Swapping side chains in a nanobody designed against thioredoxin

The target was thioredoxin from Silanimonas sp.: MGAIRHLDDRDLPAALAESRGPVLVDFHATWCGPCRSLAPSLDALASETGEQLAVIKVDIDQAPAAANAFGVRSVPTLVLLDGGSVRDVRVGLQSLAQLRSWVGCVLPPSAMARA

The starting binder was a nanobody of 117 residues: DVQLVESGGGVVQPGGSLRLSCVASGYTSSLLQMGWYRQAPGKEREKVAHILGGRGTNYADSAKGRFTISRDESKNTVYLQMNSLRPEDTAAYYCRAITLTGFVEYWGQGTLVTVSS

Co-folded model of the target and the binder:
């Protein structure tokens, strides 16, 4: 089961360095309404992708170094990484269908075989 | 330590173009972000553009539509294509890089761009 990890400046760099496959990072904030609307879609995505996609949430107020390093200017900002490299960035609310399509372009076909 | 070496600066007429390059070396981990900043005489250093990985671009309002940032990750080189240059683009242009491991920030020594007739 793909659990969403909540990380900050203390542990995000190590988690990214250790990652073997695709990673989706959601930069969010507690004051961000669209971030709250996004959360159910991220939960669903994490559940259906399982261990094929690591989903990490980062509160920009608790992770200023990460926000600066990723150039985050607004929330939500979603960053898709694979192999230690950023593959794409999306800003703003995304539907579950948009998330599925986006991740499907990055993940190898075998990673999405569950569907 | 990461070392950043800029090149491509020079003197051009208004409306002209320049392409800046920045080559990164001395790194032991992936570079998460590379970008360009500039500082005009008597002004604060300001962001021009950054690129996250090879595709996540972001531009300052003053650069949108005229400048293009790109990166060759295999060579750890970042470029800034500057078109339709104006006298107010005159500045020292600095390359910045941030490592994936530890989010460590590095700066180049700068390359001078002068736009004048």
């Amino acid at each position: 089961m793909g659990a969403i990890r909540h990380l900050d400046d203390r542990d995000l760099p190590a988690a990214l360095a250790e990652s073997r496959g695709p990673v989706l990072v959601d930069f969010h904030a507690t004051w961000c309404g669209p971030c709250r609307s996004l959360a159910p879609s991220l939960d669903a995505l994490a559940s259906e992708t399982g261990e094929q996609l690591a989903v990490i949430k980062v509160d920009i107020d608790q992770a200023p170094a990460a926000a600066n390093a990723f150039g985050v200017r607004s929330v939500p900002t979603l960053v898709l990484l694979d192999g230690g490299s950023v593959r794409d960035v999306r800003v703003g609310l995304q539907s579950l269908a948009q998330l599925r399509s986006w991740v499907g372009c990055v993940l190898p076909p075998s990673a999405m075989a569950r569907a | 330590d990461v070392q950043l070496v800029e090149s491509g600066g020079g003197v051009v007429q208004p409306g002209g173009s320049l392409r800046l390059s920045c080559v990164a070396s001395g790194y032991t981990s992936s570079l998460l972000q590379m970008g360009w900043y500039r500082q005009a005489p008597g002004k604060e250093r300001e962001k021009v553009a950054h690129i996250l990985g090879g595709r996540g671009t972001n531009y300052a309002d003053s650069a949108k539509g005229r400048f293009t940032i790109s990166r060759d990750e295999s060579k750890n080189t970042v470029y800034l294509q500057m078109n339709s240059l104006r006298p107010e683009d005159t500045a020292a242009y600095y390359c910045r890089a941030i490592t994936l491991t530890g989010f460590v920030e590095y700066w180049g020594q700068g390359t001078l761009v002068t736009v004048s007739s």

The site joined a largely nonpolar helical surface (target L12, P13, L16, A65, A66, A69 and F70) to a strand running from S85 to V89, with loop residues G71, R73 and G84 alongside. Numbering is sequential along each chain, with no antibody scheme. All structures and binding effects here were computed from models, and none was measured.

At the start, the binder's CDR3 laid F103 across the helices, I98 against target A69, and L100 against L16 and G84. In CDR1, L32 met target A69 and F70, while Q33 hydrogen-bonded to the A69 backbone. In CDR2, H50 rested on target G71, L52 on F70, V79 and V86, and R55 on R87. Each candidate was made from the best binder so far, the working design, and compared with it.

L32I+I98L+F103N was expected to weaken binding greatly, and the candidate could not be placed reliably. The first two swaps only reshaped aliphatic side chains beside target A69. The third put a small amide where a ring had covered nonpolar helix, which made it the likeliest culprit.

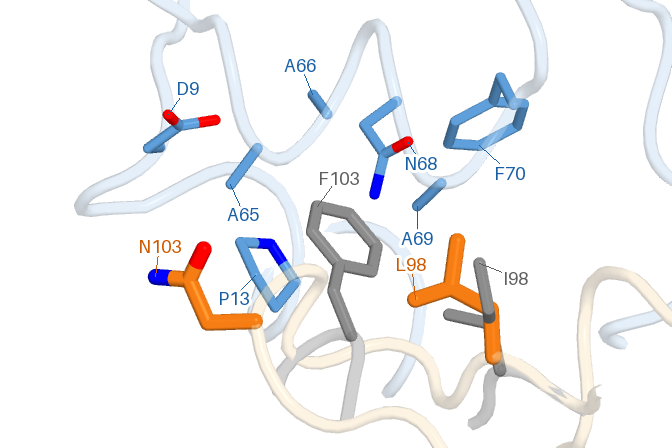
Binder swaps F103N and I98L, overlaid on the earlier pose near target P13, A66, A69 and F70, with old side chains gray, new ones orange and target residues blue. Only one of the repeated predictions is pictured each time, with dashes for its possible hydrogen bonds; the text goes by what most predictions agree on, which may be fewer bonds.

With R55W+G102W+F103L, predicted affinity fell steeply, and no dependable pose emerged. Leucine kept position 103 nonpolar but lacked the ring's broad face. Tryptophans also replaced the arginine on target R87 and a glycine grazing P13, so crowding may have contributed.

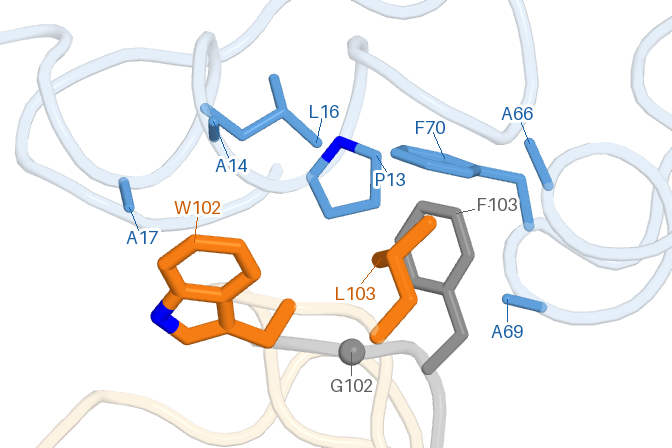
Binder swaps F103L and G102W near target P13, L16, A69 and F70.

Under L32I+N58Y+T101D, computed affinity went up, and this became the working design. I32 kept target A69 and F70 and added V86. In CDR2, Y58 lay against target R73, which asparagine had only brushed, and an aromatic face suits an arginine side chain. D101 in CDR3 made no lasting contact, where threonine had grazed target A17. Binder Q33 gained a hydrogen bond to the target's N68 backbone, and L52 traded V79 for V89. The credit could not be divided among the swaps.

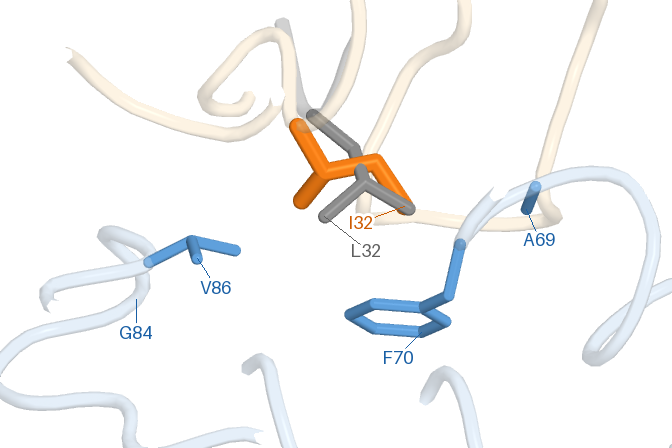
Binder swap L32I beside target A69, F70 and V86.

For I32V+R55Y+R96K, the predicted advantage lay heavily with the working design. The shorter V32 held target F70 but lost A69 and V86. Binder R55 had by now formed a salt bridge with target D88; tyrosine stayed close and hydrogen-bonded to R87, but could not supply the charge. In CDR3, K96 skimmed target N68 as arginine had, and binder L52 lost V89. Both the thinner packing and the missing ion pair plausibly mattered.

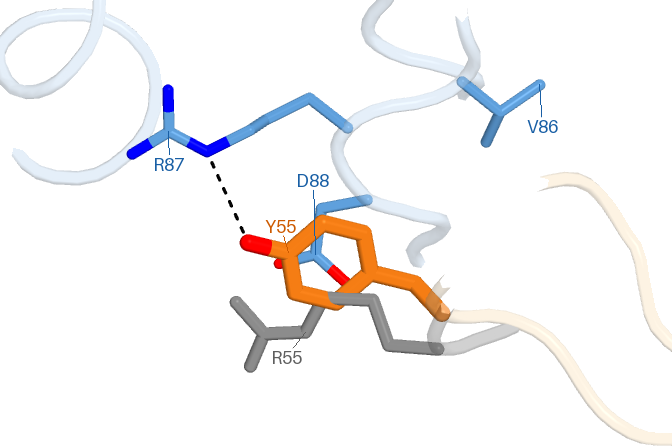
Binder swap R55Y beside target V86, R87 and D88.

H50R+G56E+F103L was predicted to bind far more weakly, with no trustworthy placement. The ring at 103 was gone again, a long cation replaced the histidine on target G71, and an acid replaced a CDR2 glycine near V89. Those charges could also have been unwelcome, given target R73 and D88 nearby.

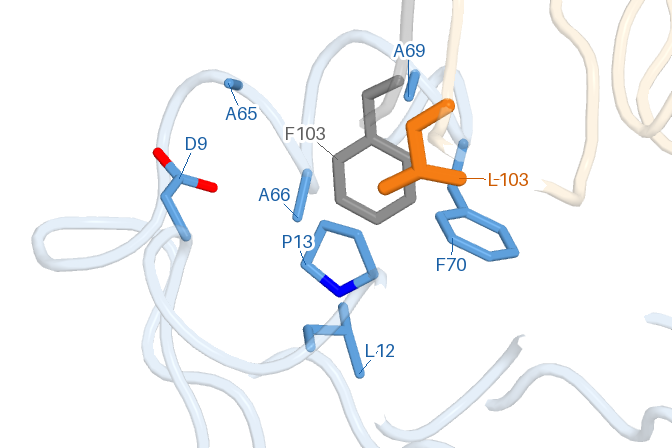
Binder swap F103L among target L12, P13, A66, A69 and F70.

With I32L+Y58W+I98Y, modelled affinity stayed about where it was, and the working design was retained. L32 gave up target V86, W58 preserved the aromatic contact with R73, and Y98 reached N68 as well as A69. Binder F103 exchanged target A65 for L16. Positions 58 and 98 apparently had room for larger rings, though gains and losses may have cancelled.

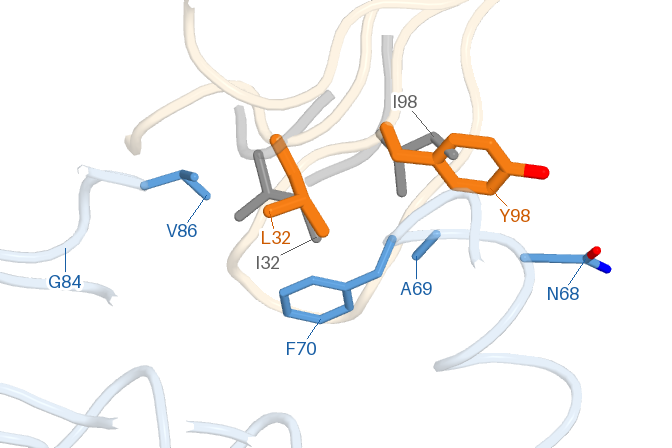
Binder swaps I32L and I98Y near target N68, A69, F70 and V86.

Under L52G+G53L+L100P, predicted affinity dropped sharply and the pose became uncertain. Two binder leucines were lost, one from target F70 and V89, the other from L16 and G84. The new leucine replaced a glycine at the edge of target V86. Removing a glycine and adding a proline may also have distorted both loops.

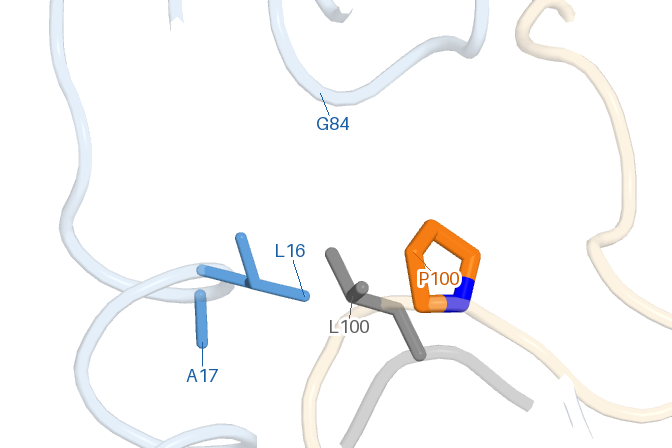
Binder swap L100P near target L16, A17 and G84.

I32L+R55Y+I98V lost to the working design by a wide predicted margin and had no convincing pose. It removed the salt bridge to target D88 and shortened the side chain on A69. Since I32L had appeared in a tie, the other two swaps looked more suspect.

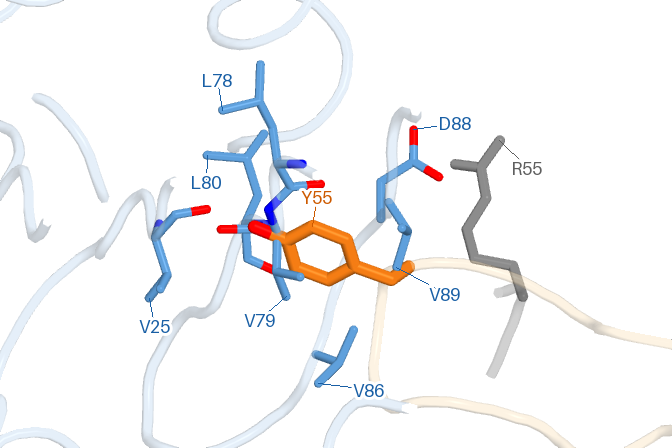
Binder swap R55Y, overlaid on the earlier pose, with target V79, V86, D88 and V89.

I98Q alone was expected to weaken binding severely. Glutamine still lay against target A69, and binder R55 merely lost some packing with D88, so the contacts explained little. Perhaps an amide pays to shed water beside the alanine methyl, where isoleucine or a tyrosine ring sits comfortably.

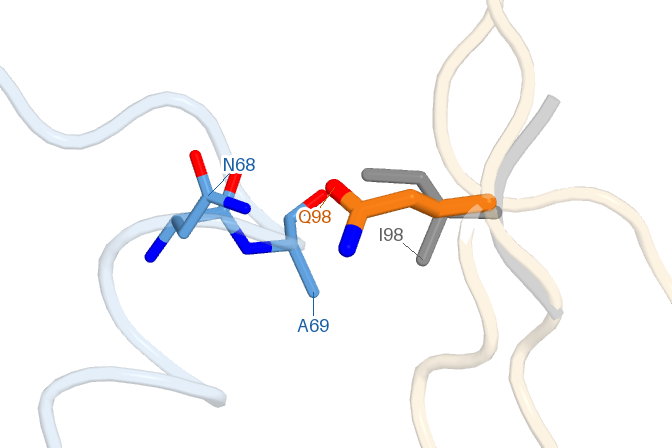
Binder swap I98Q beside target N68 and A69.

With G53F+R96Y+F103V, computed affinity fell a long way, and the binder found no settled position. Rings replaced two residues that had only skimmed target V86 and N68. Meanwhile, valine at 103 was probably too short to span the helices as phenylalanine had.

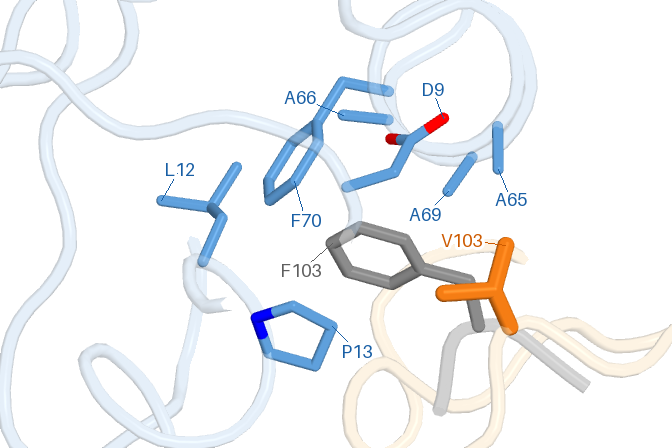
Binder swap F103V, overlaid on the earlier pose, with target L12, P13, A66, A69 and F70.

Under H50S+G102F+F103I, predicted affinity went far down, again without a reliable pose. Serine offered less surface than the histidine on target G71. A phenylalanine at 102, near target P13, did not rescue the combination, suggesting that the ring could not simply move one position along.

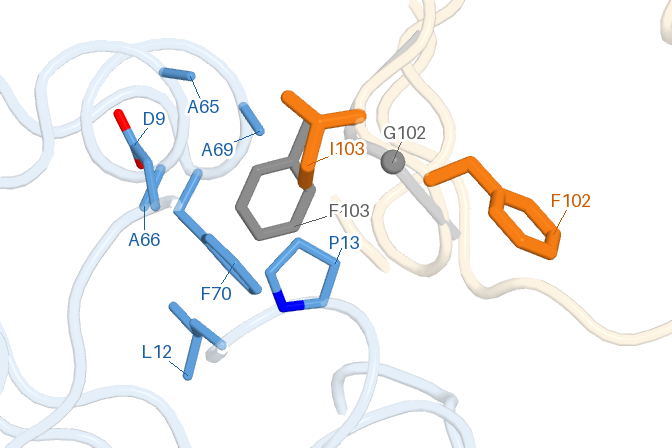
Binder swaps F103I and G102F, overlaid on the earlier pose, near target P13, A66, A69 and F70.

For L52S+Y58R+G102F, the prediction strongly favored the working design, and the candidate's placement was unresolved. Serine withdrew nonpolar cover from target F70 and V89, arginine put a like charge by R73, and phenylalanine added bulk near P13. Any of these could have hurt, even with binder F103 intact.

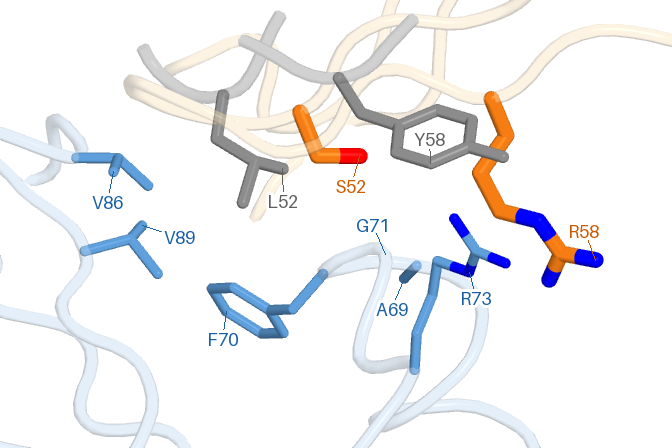
Binder swaps L52S and Y58R near target F70, R73, V86 and V89.

G56S was expected to improve binding, and it was carried forward. Serine settled against target V89, which glycine had hardly reached, while binder L52 let go of V89 and R55 packed less against D88. The gain belonged to this one swap, and may have come from filling a small gap or steadying CDR2.

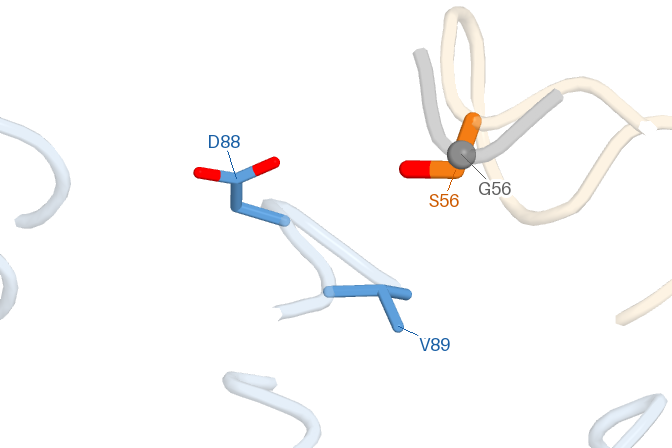
Binder swap G56S beside target D88 and V89.

With L52I+R96Y+E105D, predicted affinity rose, giving a new working design. I52 retained target F70 and V86 and added G71, and binder I32 was seen against V86, as when first introduced. Y96 lost arginine's faint contact with target N68, while D105 in CDR3 gained one that glutamate had lacked. A closer fit at 52 was the most visible explanation, but it was not tested alone.

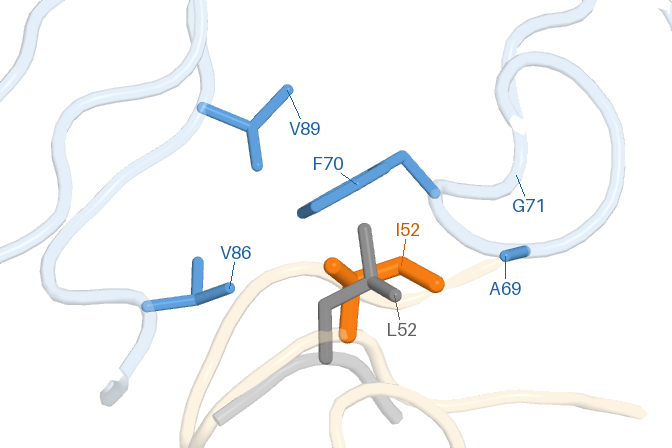
Binder swap L52I among target F70, G71 and V86.

Under S56F+G102A+F103Y, modelled affinity went down steeply, and the binder adopted a different pose. F56, whose predecessor had sat on target V89, took over the helical patch at L12, P13, L16, A66, A69 and F70. Y103 moved to target V86, D88 and V89, and A102 had no stable contact. The patch seemed to attract a phenylalanine even from another loop.

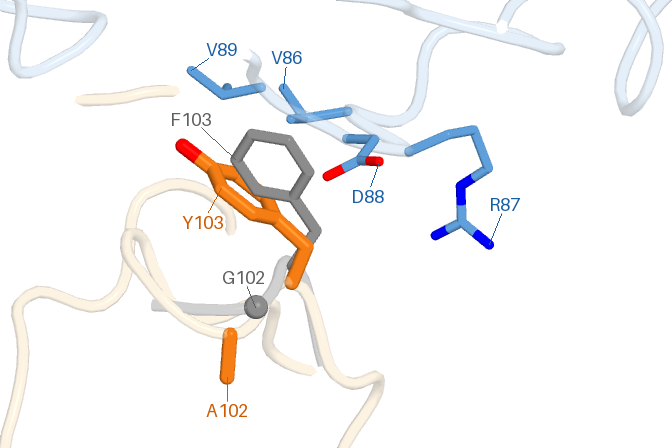
Binder swaps F103Y and G102A near target V86, D88 and V89, with the old binder overlaid on the new pose.

For I32L+Y58W+F103Y, the working design held a large predicted advantage. L32 lost target V86, W58 stayed on R73, and Y103 remained on the helices but lost L12. Binder L100 shifted from target L16 to L81. The first two swaps had featured in the earlier tie, which pointed to the tyrosine hydroxyl fitting poorly in a nonpolar patch, although the background had changed since.

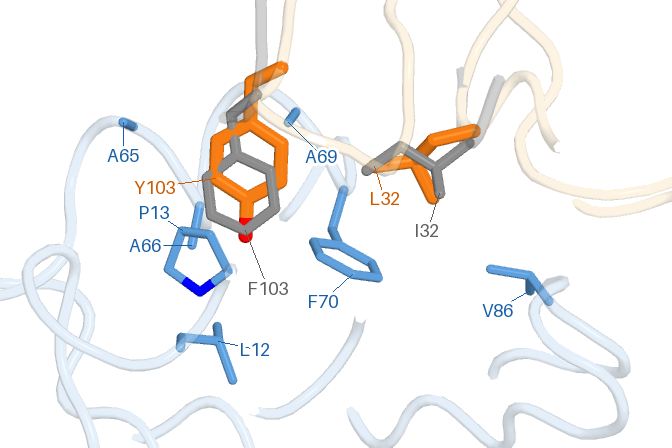
Binder swaps F103Y and I32L near target L12, P13, A69, F70 and V86.

Q33E was predicted to weaken binding drastically. Glutamine had hydrogen-bonded to the target backbone at N68 and A69, whereas glutamate only hovered near N68 through G71. Their shapes are almost identical, but a carboxylate cannot donate hydrogen bonds to backbone carbonyls, which probably accounted for the loss.

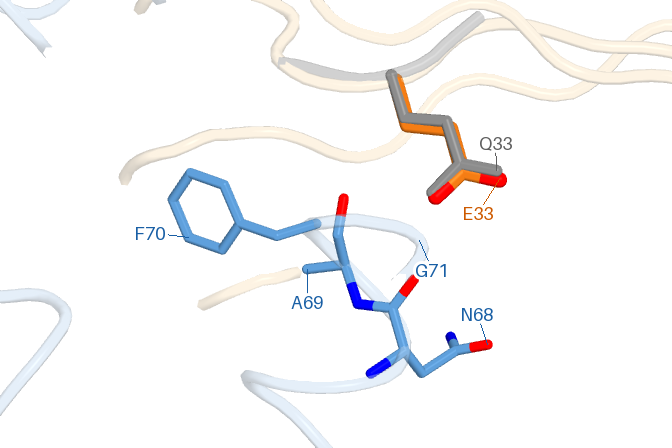
Binder swap Q33E beside target N68, A69, F70 and G71.

With I52L+R55T+Y58N, computed affinity fell, though less steeply than in the other losses. L52 gave up target G71, and N58 only brushed R73. T55 lost arginine's salt bridge with target D88 and its hydrogen bond to the R87 backbone. Binder I32 also lost V86, and a new hydrogen bond from the binder's framework E73 to target S85 apparently did not compensate.

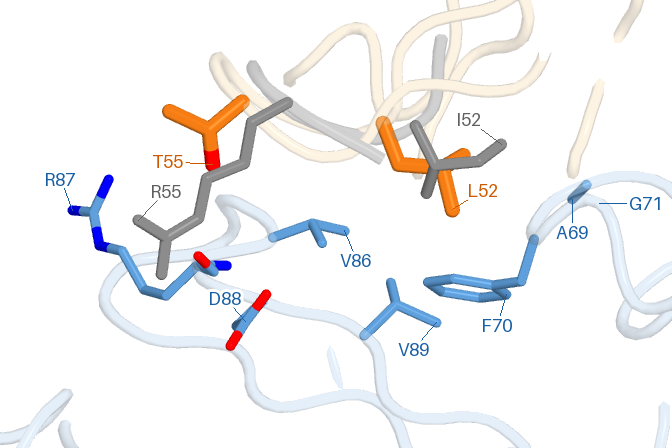
Binder swaps I52L and R55T near target F70, G71, V86, R87 and D88.

The best design therefore carried L32I+L52I+G56S+N58Y+R96Y+T101D+E105D. It had a confidently modelled interface and was predicted to bind far better than the starting nanobody.

Its sequence was: DVQLVESGGGVVQPGGSLRLSCVASGYTSSLIQMGWYRQAPGKEREKVAHIIGGRSTYYADSAKGRFTISRDESKNTVYLQMNSLRPEDTAAYYCYAITLDGFVDYWGQGTLVTVSS

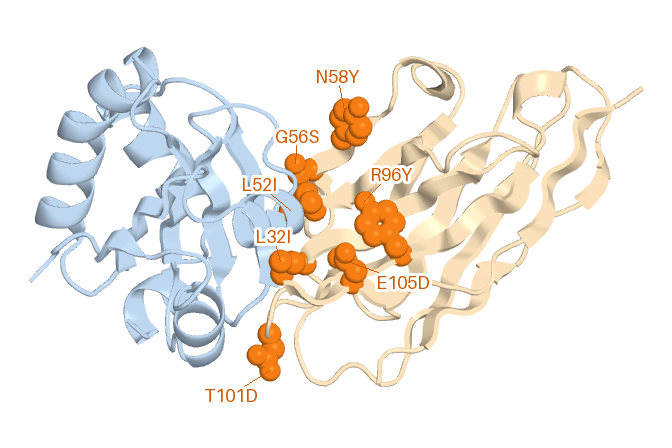
The final complex, with the target pale blue, the binder pale orange and side chains that differ from the start as orange spheres.

For this target, the predictions favored nonpolar cover over the helices, held in place by a few polar contacts. Phenylalanine at binder 103 spanned target L12, P13, A65, A66, A69 and F70, and every candidate replacing it fared much worse, though always with other swaps present. Around it, the best design used isoleucines at 32 and 52 against target F70 and V86, isoleucine at 98 on A69, and leucine at 100 on L16 and G84.

The favored polar contacts came from glutamine at binder 33, bonded to the target backbone at N68 and A69, and arginine at 55, paired with D88 and the R87 backbone. Binder S30 also bonded to the target's G84 backbone. At the edges, the models preferred a small serine at 56 against target V89 and an aromatic ring at 58 against R73. They argued most directly against an acid at 33 or an amide at 98, and more tentatively against shrinking the nonpolar contacts, removing the charge at 55 or putting bulky residues in place of the glycines at 53 and 102.